Target, a WapI family immunity protein from Bacillales (possibly one domain of it): MEDVNIIMNTETQCLIVEHLYTVENYLTFNIQVKSGGFAGQSNFCISKEKIGEIIQSLEEAYEKLSGRSQIDDYDSDAHLVIKATRLGKVTVSGQIGGSHQEHSMRFEFTSDQTVLERLINLFNVLIR

Starting antibody Fv: VH: QVQLQESGAEVMKPGASVKISCKATGYTSTRSFTEWVKQRPGHGLEWIGEIYLPKGKVYYNEKFKGKATFTADTSSNTAYMQLSSLTSEDSAVYYCARNVIVPQYWGQGTTLTVSS VL: DIELTQSPATLSVTPGDSVSLSCRASQSVYNFLHWYQQKSHESPRLLIKYASSLQSGIPSRFSGSGSGTDFTLSINSVETEDFGMYFCQQIFDTTLTFGGGTKLEIK

Co-folded model of the target and the binder:
């Protein structure tokens, strides 16, 4: 059984994006990351307008095998960057937790186009 | 590669029910929405609703609640729309469309004629 | 429901002309707007997703712009195969709606 929130989950790498709630046009997610022996989670608040832009950039990256999508927390400098390359590789990078908070974690790992596919699917389901 | 084949044209009496099928062939994702759209001359395109697979969650345009019912058979990759209590207002071309990660695919349309 | 108003209803042009088709939403749909072409006796064909993303296989003479309530589909140097109906669709609301369409026809 496949959980839509699990974008990837391997022995050494994890990206889980769980929608918690929506208030008016702002969606709040818990985002969990594991990379290089480090693990962290924080909440991201993302406007519905930004979700539209994110879906657009993810789909373009998926189709063109190039470009990037940026996912920013409204309340802090926490963020994700999903970057595609021409060899079908996808880099996932960013910061969990805001730099003004007690703890934050910068990370980067390499995966493949399934990250793009699963993020696109997640966000399309959520905006319905 | 992906193709959506709808069931053939139907001629029905008022008060009857009809079930239109939309079968996907070729490479497909395990996750997708199937959209249903009505087109009448002079009325443009109307969204009837959608069904999300594999979970089978349905979303209806309020205008079509009670008129349309969506089901699916995941083993045959086929979505269905049943229209009940048919009237002449239901005479139209009905399209299915499948939203997978780009591009979008459309069926060829099913013409429904309701006449007495 | 969110209403989409397309204008003009009919646009008569000569091949080679450049045109713009308008779609206005009754409330903001942000970038959640798609454009379709439908030729006679054919299924709709997706041209533009999310206001501005040109779909694979669609000629680069097509482009989309706008956000919020005002959207434009532009065709640079109309070709004979471009004549037909054009529809906008919003996917922001839980009920998806289409505009009434613009007919692009030869003069």
């Amino acid at each position: 059984m496949e959980d839509v929130n699990i974008i990837m989950n391997t022995e050494t790498q994890c990206l889980i994006v769980e929608h918690l709630y929506t208030v008016e046009n702002y969606l709040t997610f818990n985002i969990q990351v594991k990379s290089g022996g480090f693990a962290g989670q924080s909440n991201f608040c993302i406007s519905k307008e930004k979700i539209g832009e994110i879906i657009q950039s993810l789909e373009e990256a998926y189709e063109k095998l190039s470009g990037r999508s940026q996912i920013d927390d409204y309340d802090s400098d926490a963020h994700l960057v999903i970057k595609a390359t021409r060899l079908g590789k996808v880099t996932v990078s960013g910061q969990i937790g805001g730099s003004h908070q007690e703890h934050s974690m910068r990370f980067e790992f390499t995966s493949d186009q399934t990250v793009l596919e699963r993020l696109i699917n997640l966000f399309n389901v959520l905006i319905r | 590669q992906v193709q959506l084949q709808e069931s053939g044209a139907e001629v029905m009496k008022p008060g009857a029910s009809v079930k239109i099928s939309c079968k996907a062939t070729g490479y497909t994702s395990t996750r997708s929405f199937t959209e249903w759209v009505k087109q009448r001359p002079g009325h443009g395109l109307e969204w009837i609703g959608e069904i999300y697979l594999p979970k089978g969650k349905v979303y209806y345009n309020e205008k079509f609640k009670g008129k349309a019912t969506f089901t699916a058979d995941t083993s045959s990759n086929t979505a269905y729309m049943q229209l009940s209590s048919l009237t002449s207002e239901d005479s139209a071309v009905y399209y299915c469309a499948r939203n997978v990660i780009v591009p979008q695919y459309w069926g060829q349309g099913t013409t429904l004629t309701v006449s007495s | 429901d969110i209403e989409l108003t397309q204008s003009p209803a009919t646009l008569s042009v000569t091949p080679g002309d450049s045109v713009s088709l308008s779609c206005r939403a009754s409330q903001s749909v942000y970038n959640f707007l798609h454009w379709y072409q439908q030729k006679s006796h054919e299924s709709p064909r997706l041209l533009i997703k999310y206001a501005s993303s040109l779909q694979s296989g669609i000629p680069s003479r097509f482009s989309g712009s706008g956000s919020g309530t005002d959207f434009t589909l532009s065709i640079n140097s109309v070709e004979t195969e471009d004549f037909g109906m054009y529809f906008c669709q919003q996917i922001f609301d839980t009920t998806l709606t289409f505009g009434g369409g613009t007919k692009l026809e030869i003069k």

The site is mostly helical, covering a glutamate-rich stretch from Lys48 to Glu63 and another from Glu117 to Ile127, plus loop residues including Glu2, Asn25 and Arg128. Antibody residues are marked HC (heavy chain) or LC (light chain), and unmarked residues are the target's. Numbering is sequential along each chain. All structures and binding effects here are predicted by computation, not measured in a laboratory.

## Design 1

LC Phe32, in CDR-L1, rests against Lys48, Gly52 and Ile127. What does LC Phe32Tyr do to the starting design?

Result: Predicted affinity increases greatly, making this the current lead. The ring keeps its contacts and now hydrogen-bonds to the backbone of Lys48 and Gly52. The added hydroxyl probably anchors a ring that already fits.

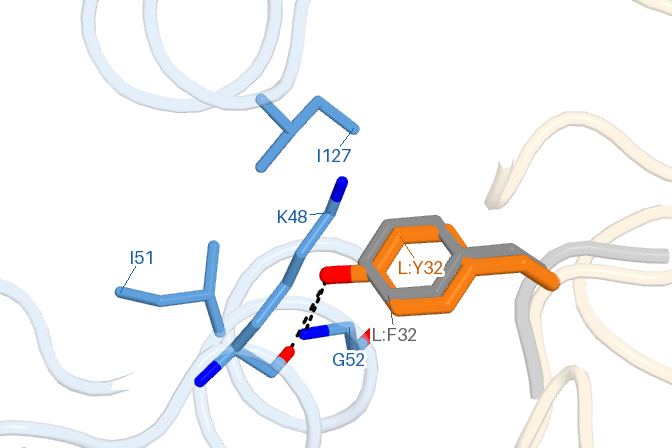
LC Phe32Tyr beside Lys48, Gly52 and Ile127, with the old side chain gray, the new one orange and target residues blue. These views use one predicted model apiece and draw its polar contacts as dashes; a bond that most other predictions lack is treated as absent in the text.

## Design 2

In CDR-L2, LC Tyr50 lies on Ile55 and Gln56 and hydrogen-bonds to Gln56 and Asn124, while LC Ser53 bonds to Gln56 and Glu60. LC Ile91 grazes Arg128. How do LC Tyr50Leu, Ser53Leu and Ile91Ser fare?

Result: The design is inferior by the score and is dropped. Both leucines touch the helix but make no hydrogen bonds, and LC Asn31 loses its bond to Gln56. Nonpolar contact seems a poor substitute on this polar surface.

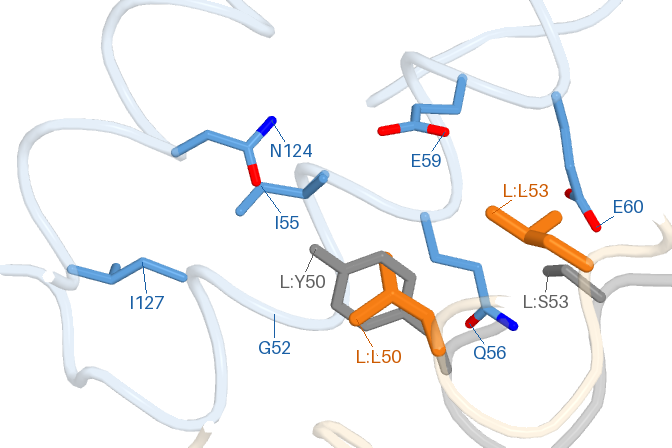
LC Tyr50Leu and Ser53Leu near Ile55, Gln56, Glu60 and Asn124.

## Design 3

LC Ser52 hydrogen-bonds to Gln56, whereas HC Thr34 and LC Thr95 have no steady target contact. What follows from HC Thr34Ser with LC Ser52Thr and Thr95Gln?

Result: Predicted affinity increases, and all three changes enter the current lead. LC Thr52 keeps the bond, the other two stay off the target, and LC Tyr50 loses its bond to Asn124. The contacts do not explain the gain.

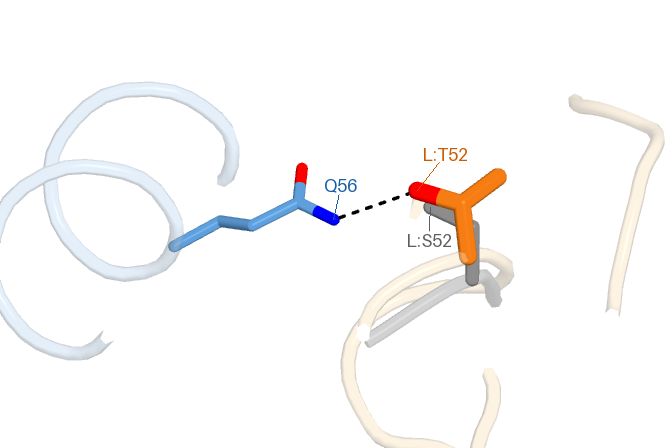
LC Ser52Thr beside Gln56.

## Design 4

HC Lys55, in CDR-H2, only brushes Met1. Does HC Lys55Asn matter?

Result: Predicted affinity is essentially unchanged, so the current lead stays. Asparagine settles against Met1 and LC Ser56 gains a hydrogen bond to Glu63, while HC Val102 loses touch with Glu63. This peripheral position appears to contribute little.

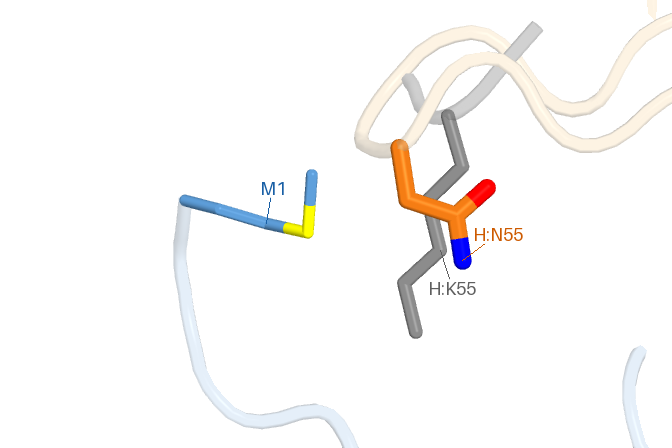
HC Lys55Asn beside Met1.

## Design 5

LC Tyr50 sits on Ile55 and Gln56, LC Phe92 lies against Lys48 and bonds to it through the backbone, and HC Pro103 has no steady contact. What is the effect of HC Pro103His with LC Tyr50Trp and Phe92Met?

Result: This design is more likely to bind, by the model, and becomes the current lead. Tryptophan keeps the tyrosine's contacts, reaches Gly52 and hydrogen-bonds to Glu59. LC Met92 holds Lys48 as before, LC Tyr30 gains contact with it, and HC His103 skims Glu63. The larger ring with its NH donor plausibly helps, though it is not tested alone.

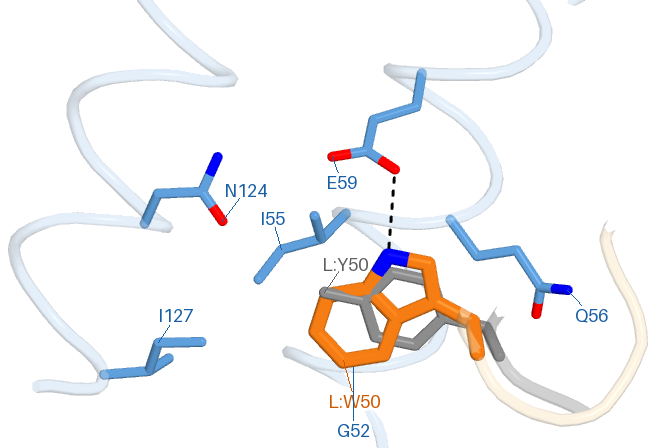
LC Tyr50Trp near Gly52, Ile55, Gln56 and Glu59.

## Design 6

LC Trp50 covers Gly52, Ile55 and Gln56 and bonds to Glu59, which also forms a salt bridge with framework residue LC Lys49. HC Pro54 has no steady contact. How do HC Pro54Gln, LC Lys49Tyr and LC Trp50His compare?

Result: Predicted affinity decreases, and the changes are discarded. LC Tyr49 merely touches Glu59, and LC His50 reaches neither Glu59 nor Gly52. HC Gln54 bonds to Asp3, and HC Arg31 switches its salt bridge from Glu2 to Asp3. Losing both polar links to Glu59 is a likely cost.

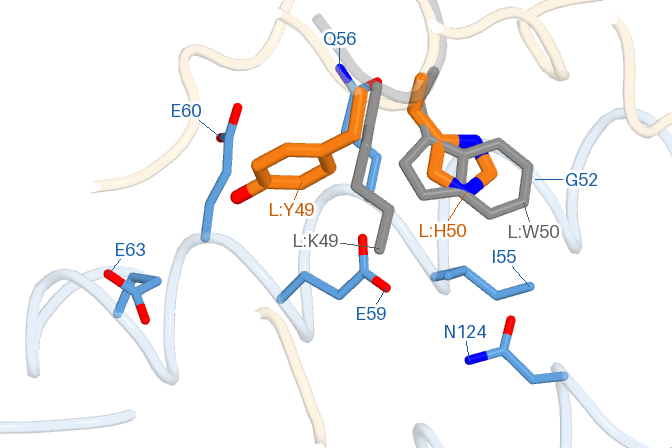
LC Trp50His and Lys49Tyr near Ile55, Gln56 and Glu59.

## Design 7

HC Tyr59 leans on Arg128. LC Tyr30 hydrogen-bonds to Asn25 and lies against Lys48 and Glu49, and LC Trp50 spans Gly52 to Glu59. What happens with HC Tyr59Gln, LC Tyr30Asn and LC Trp50Arg?

Result: By the score, the design is inferior to the current lead, which stands. LC Arg50 forms a salt bridge with Glu59 and bonds to Asn124 but leaves Gly52. LC Asn30 retains only Glu49, and HC Gln59 has no steady contact. The new polar links apparently cannot repay the loss of three aromatic rings.

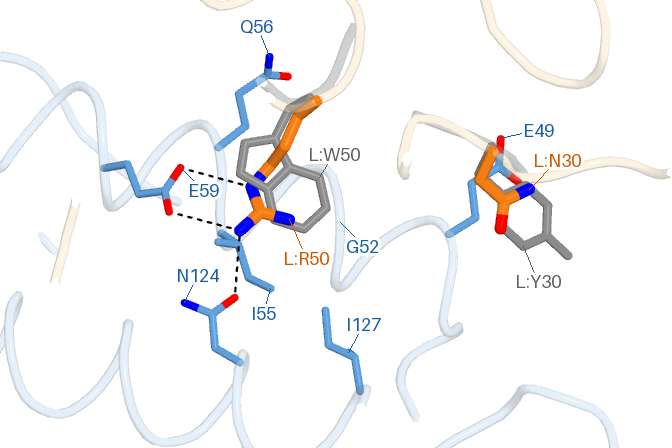
LC Trp50Arg and Tyr30Asn near Glu49, Gly52, Glu59 and Asn124.

## Design 8

HC Arg31 pairs with Glu2 and touches Asn121 and the like-charged Arg118. HC Lys55 grazes Glu2, and LC Tyr32 bonds to the backbone of Lys48 and Gly52. What comes of HC Arg31Gln, HC Lys55Asn and LC Tyr32Glu?

Result: The design is far less likely to bind, by the model, and is set aside. No reliable binding position emerges, so new contacts cannot be read. One suspect is glutamate, which lacks tyrosine's ring and normally cannot donate hydrogen bonds. The changes also shift the binder's charge toward negative against an acidic surface.

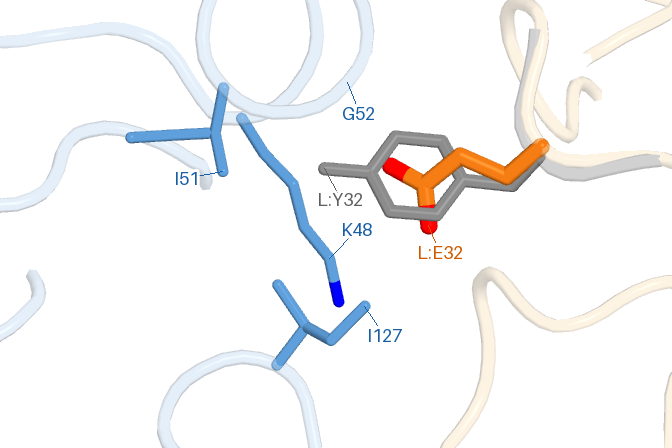
LC Tyr32Glu, laid onto the earlier design's pose, near Lys48, Gly52 and Ile127.

## Design 9

LC Tyr32 touches Ile127 as well as gripping Lys48 and Gly52. What does LC Tyr32Thr do alone?

Result: Predicted affinity decreases sharply, and tyrosine stays. Threonine only just reaches Ile127 and makes neither backbone bond. LC Trp50 also leaves Gly52, and LC Thr94 replaces HC Tyr59 against Arg128. A hydroxyl evidently needs the long ring to deliver it to the helix.

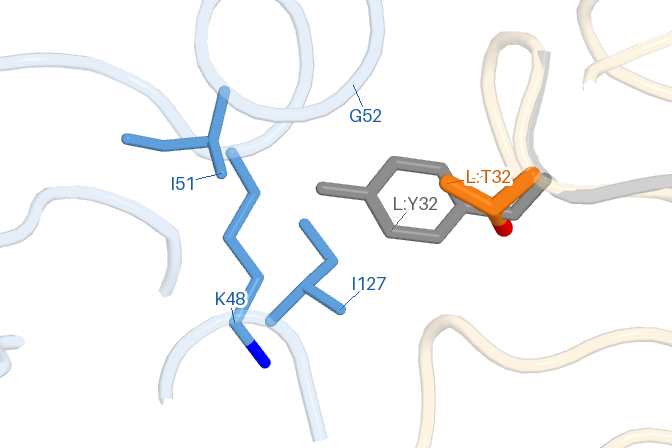
LC Tyr32Thr near Lys48, Gly52 and Ile127.

## Design 10

HC Arg31 and HC Glu35 form salt bridges with Glu2 and Arg128, respectively, and LC Tyr30 contacts Asn25, Lys48 and Glu49. Where do HC Arg31Asn, HC Glu35Tyr and LC Tyr30Arg leave the design?

Result: It is far inferior by the score and is not kept. Both salt bridges vanish, HC Asn31 touches only Asn121, and LC Arg30 only Glu49. LC Asn31 also loses its bond to the Gly52 backbone. Any of these losses could contribute.

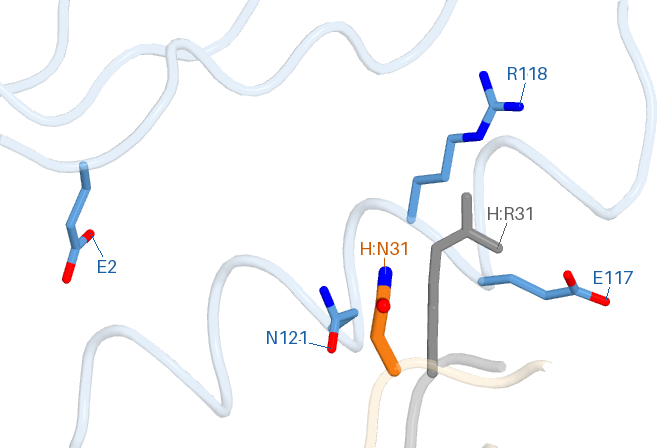
HC Arg31Asn near Glu2, Arg118 and Asn121.

## Design 11

HC Phe33, in CDR-H1, lies against Asn124, Val125 and Arg128. HC Lys55 brushes Glu2, and HC Tyr59 rests on Arg128. How does the model respond to HC Phe33Asp, Lys55Phe and Tyr59Trp?

Result: Binding is about as likely as before, by the model, and the current lead remains. HC Asp33 has no steady contact, HC Phe55 meets Met1 and Val4, and HC Trp59 stays on Arg128. LC Trp50 gains Ile127. Either gains offset losses or these positions matter little.

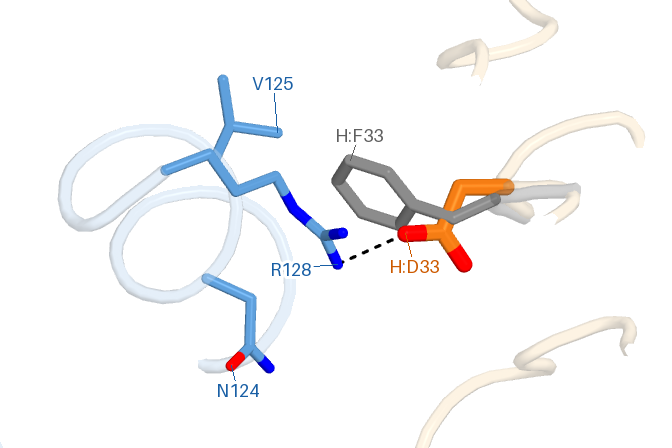
HC Phe33Asp near Asn124, Val125 and Arg128.

## Design 12

LC Tyr30 bonds to Asn25 and lies along Lys48 and Glu49. What does LC Tyr30Arg do by itself?

Result: There is a large decrease in predicted affinity, so the change is rejected. Arginine forms a salt bridge with Glu49 but gives up Asn25 and Lys48, and neighboring LC Asn31 loses its bond to the Gly52 backbone. The ring's fit seems worth more than an exposed charge pair. This change could also account for much of design 10's decline.

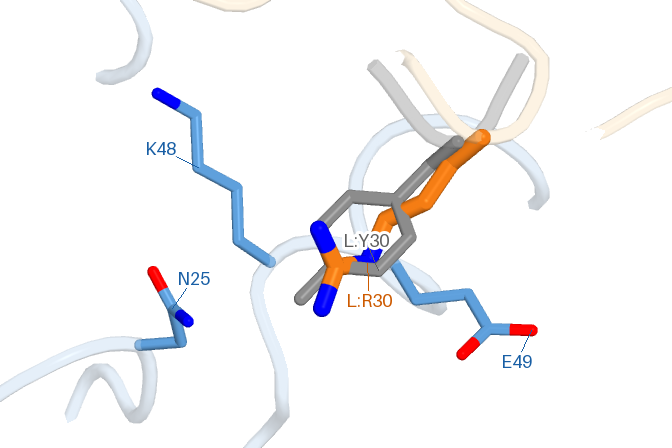
LC Tyr30Arg near Asn25, Lys48 and Glu49.

## Design 13

HC Val102, in CDR-H3, touches Glu59 and Tyr62. LC Tyr32 holds Lys48, Gly52 and Ile127, and LC Thr52 bonds to Gln56. What do HC Val102Asn, LC Tyr32His and LC Thr52Asn bring?

Result: The model makes binding much less likely, and none is retained. HC Asn102 bonds to the Glu59 backbone but leaves Tyr62, while LC Asn52 keeps Gln56. LC His32 bonds only to Lys48 and misses Ile127. LC Tyr30 loses Lys48 and LC Asn31 loses Gly52, suggesting that the shorter ring unsettles CDR-L1.

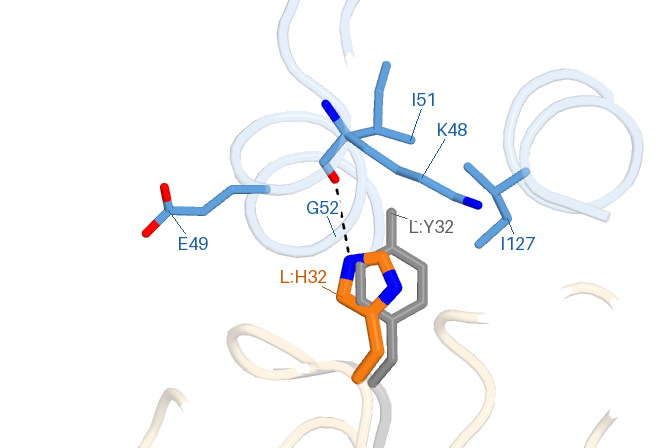
LC Tyr32His near Lys48, Gly52 and Ile127.

## Design 14

HC Ser29 skims Glu117, HC Arg31 pairs with Glu2 while close to Arg118, and HC Glu50 pairs with Arg128. What is the net effect of HC Ser29Arg, Arg31Leu and Glu50Asn?

Result: The design is about level by the score and does not replace the current lead. HC Arg29 forms a salt bridge with Glu117, HC Leu31 touches just Asn121, and HC Asn50 hardly reaches Arg128. The new bridge and relief from repulsion by Arg118 may balance the two bridges lost.

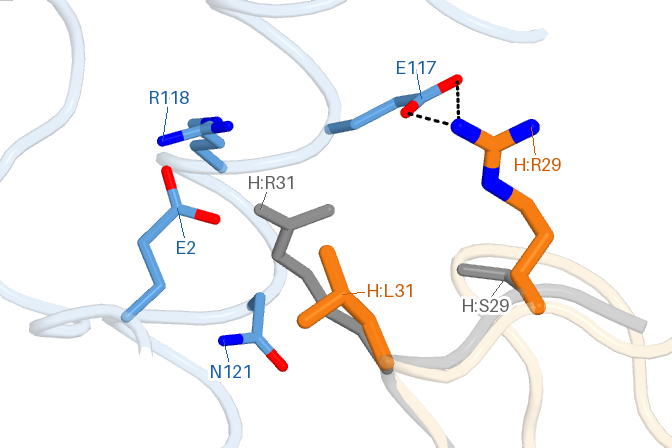
HC Arg31Leu and Ser29Arg near Glu2, Glu117, Arg118 and Asn121.

## Design 15

HC Glu50 has a salt bridge to Arg128, and LC Tyr30 and Tyr32 flank Lys48, bonding to Asn25 and the helix backbone, respectively. How do HC Glu50Ser, LC Tyr30Ala and LC Tyr32Lys perform?

Result: Predicted affinity decreases, leaving the current lead in place. HC Ser50 hydrogen-bonds to Arg128, LC Ala30 touches only Glu49, and LC Lys32 keeps only the bond to the Lys48 backbone. LC Met92 lets go of Lys48. Removing both rings probably hurts, but the contacts do not explain why the drop is milder than in designs 9 and 12.

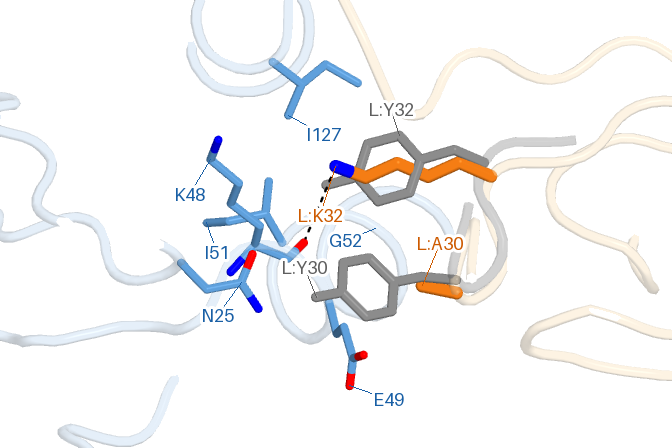
LC Tyr32Lys and Tyr30Ala near Asn25, Lys48, Glu49 and Gly52.

## Design 16

HC Phe33 contacts Asn124, Val125 and Arg128. What does the smaller side chain of HC Phe33Val do?

Result: Predicted affinity holds about steady, and the change is not adopted. Valine has no steady contact, HC Tyr52 loses its bond to Asn121, and LC Leu96 comes against Arg128. The phenylalanine seems to add little despite touching the target.

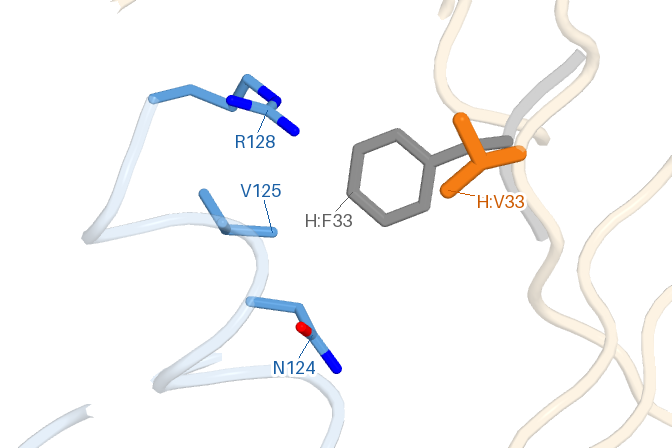
HC Phe33Val near Asn124, Val125 and Arg128.

## Design 17

HC Phe33Gln puts a polar amide where the ring meets Asn124, Val125 and Arg128. How does it compare with the current lead?

Result: The two are comparable by the score, and phenylalanine stays. Glutamine makes no steady contact. HC Tyr52 loses its Asn121 bond but gains Arg128, which also bonds to the backbone of LC Ile91. Nearby residues may compensate, consistent with the tolerance of valine and aspartate here.

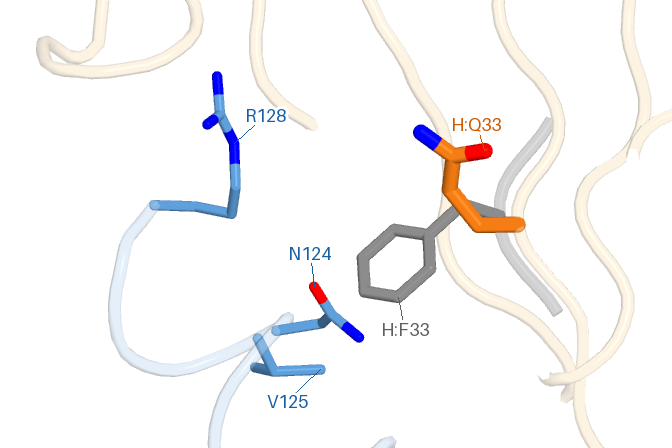
HC Phe33Gln near Asn124, Val125 and Arg128.

## Sequence and interface

The best overall is design 5, with a large increase in predicted affinity over the start. It carries HC Thr34Ser and Pro103His, and LC Phe32Tyr, Tyr50Trp, Ser52Thr, Phe92Met and Thr95Gln.

Final sequence: VH: QVQLQESGAEVMKPGASVKISCKATGYTSTRSFSEWVKQRPGHGLEWIGEIYLPKGKVYYNEKFKGKATFTADTSSNTAYMQLSSLTSEDSAVYYCARNVIVHQYWGQGTTLTVSS VL: DIELTQSPATLSVTPGDSVSLSCRASQSVYNYLHWYQQKSHESPRLLIKWATSLQSGIPSRFSGSGSGTDFTLSINSVETEDFGMYFCQQIMDTQLTFGGGTKLEIK

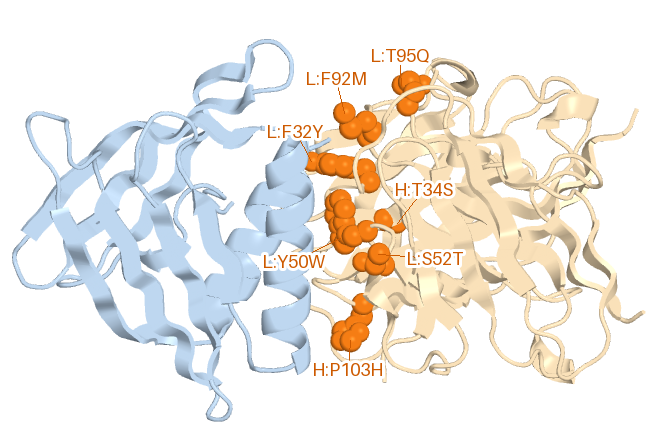
The final complex, with the target pale blue, the binder pale orange and side chains that differ from the start as orange spheres.

The predictions favor a light chain that lays aromatic hydrogen-bond donors along the Lys48 to Glu60 stretch. The strongest evidence is for tyrosine at LC 32, reaching the backbone of Lys48 and Gly52 while touching Ile127, and tyrosine at LC 30, against Asn25, Lys48 and Glu49. Combined changes give weaker support to tryptophan at LC 50 and lysine at LC 49, both engaging Glu59, and to small hydroxyl side chains at LC 52 and 53 facing Gln56.

The heavy chain looks more tolerant, particularly at HC 33 and 55. HC Glu35 and Glu50 complement Arg128, though neither is tested alone. The predictions argue against shortening the CDR-L1 tyrosines, trading an aromatic ring's fit for a salt bridge, or replacing the hydrogen-bonding residues of CDR-L2 with purely nonpolar ones.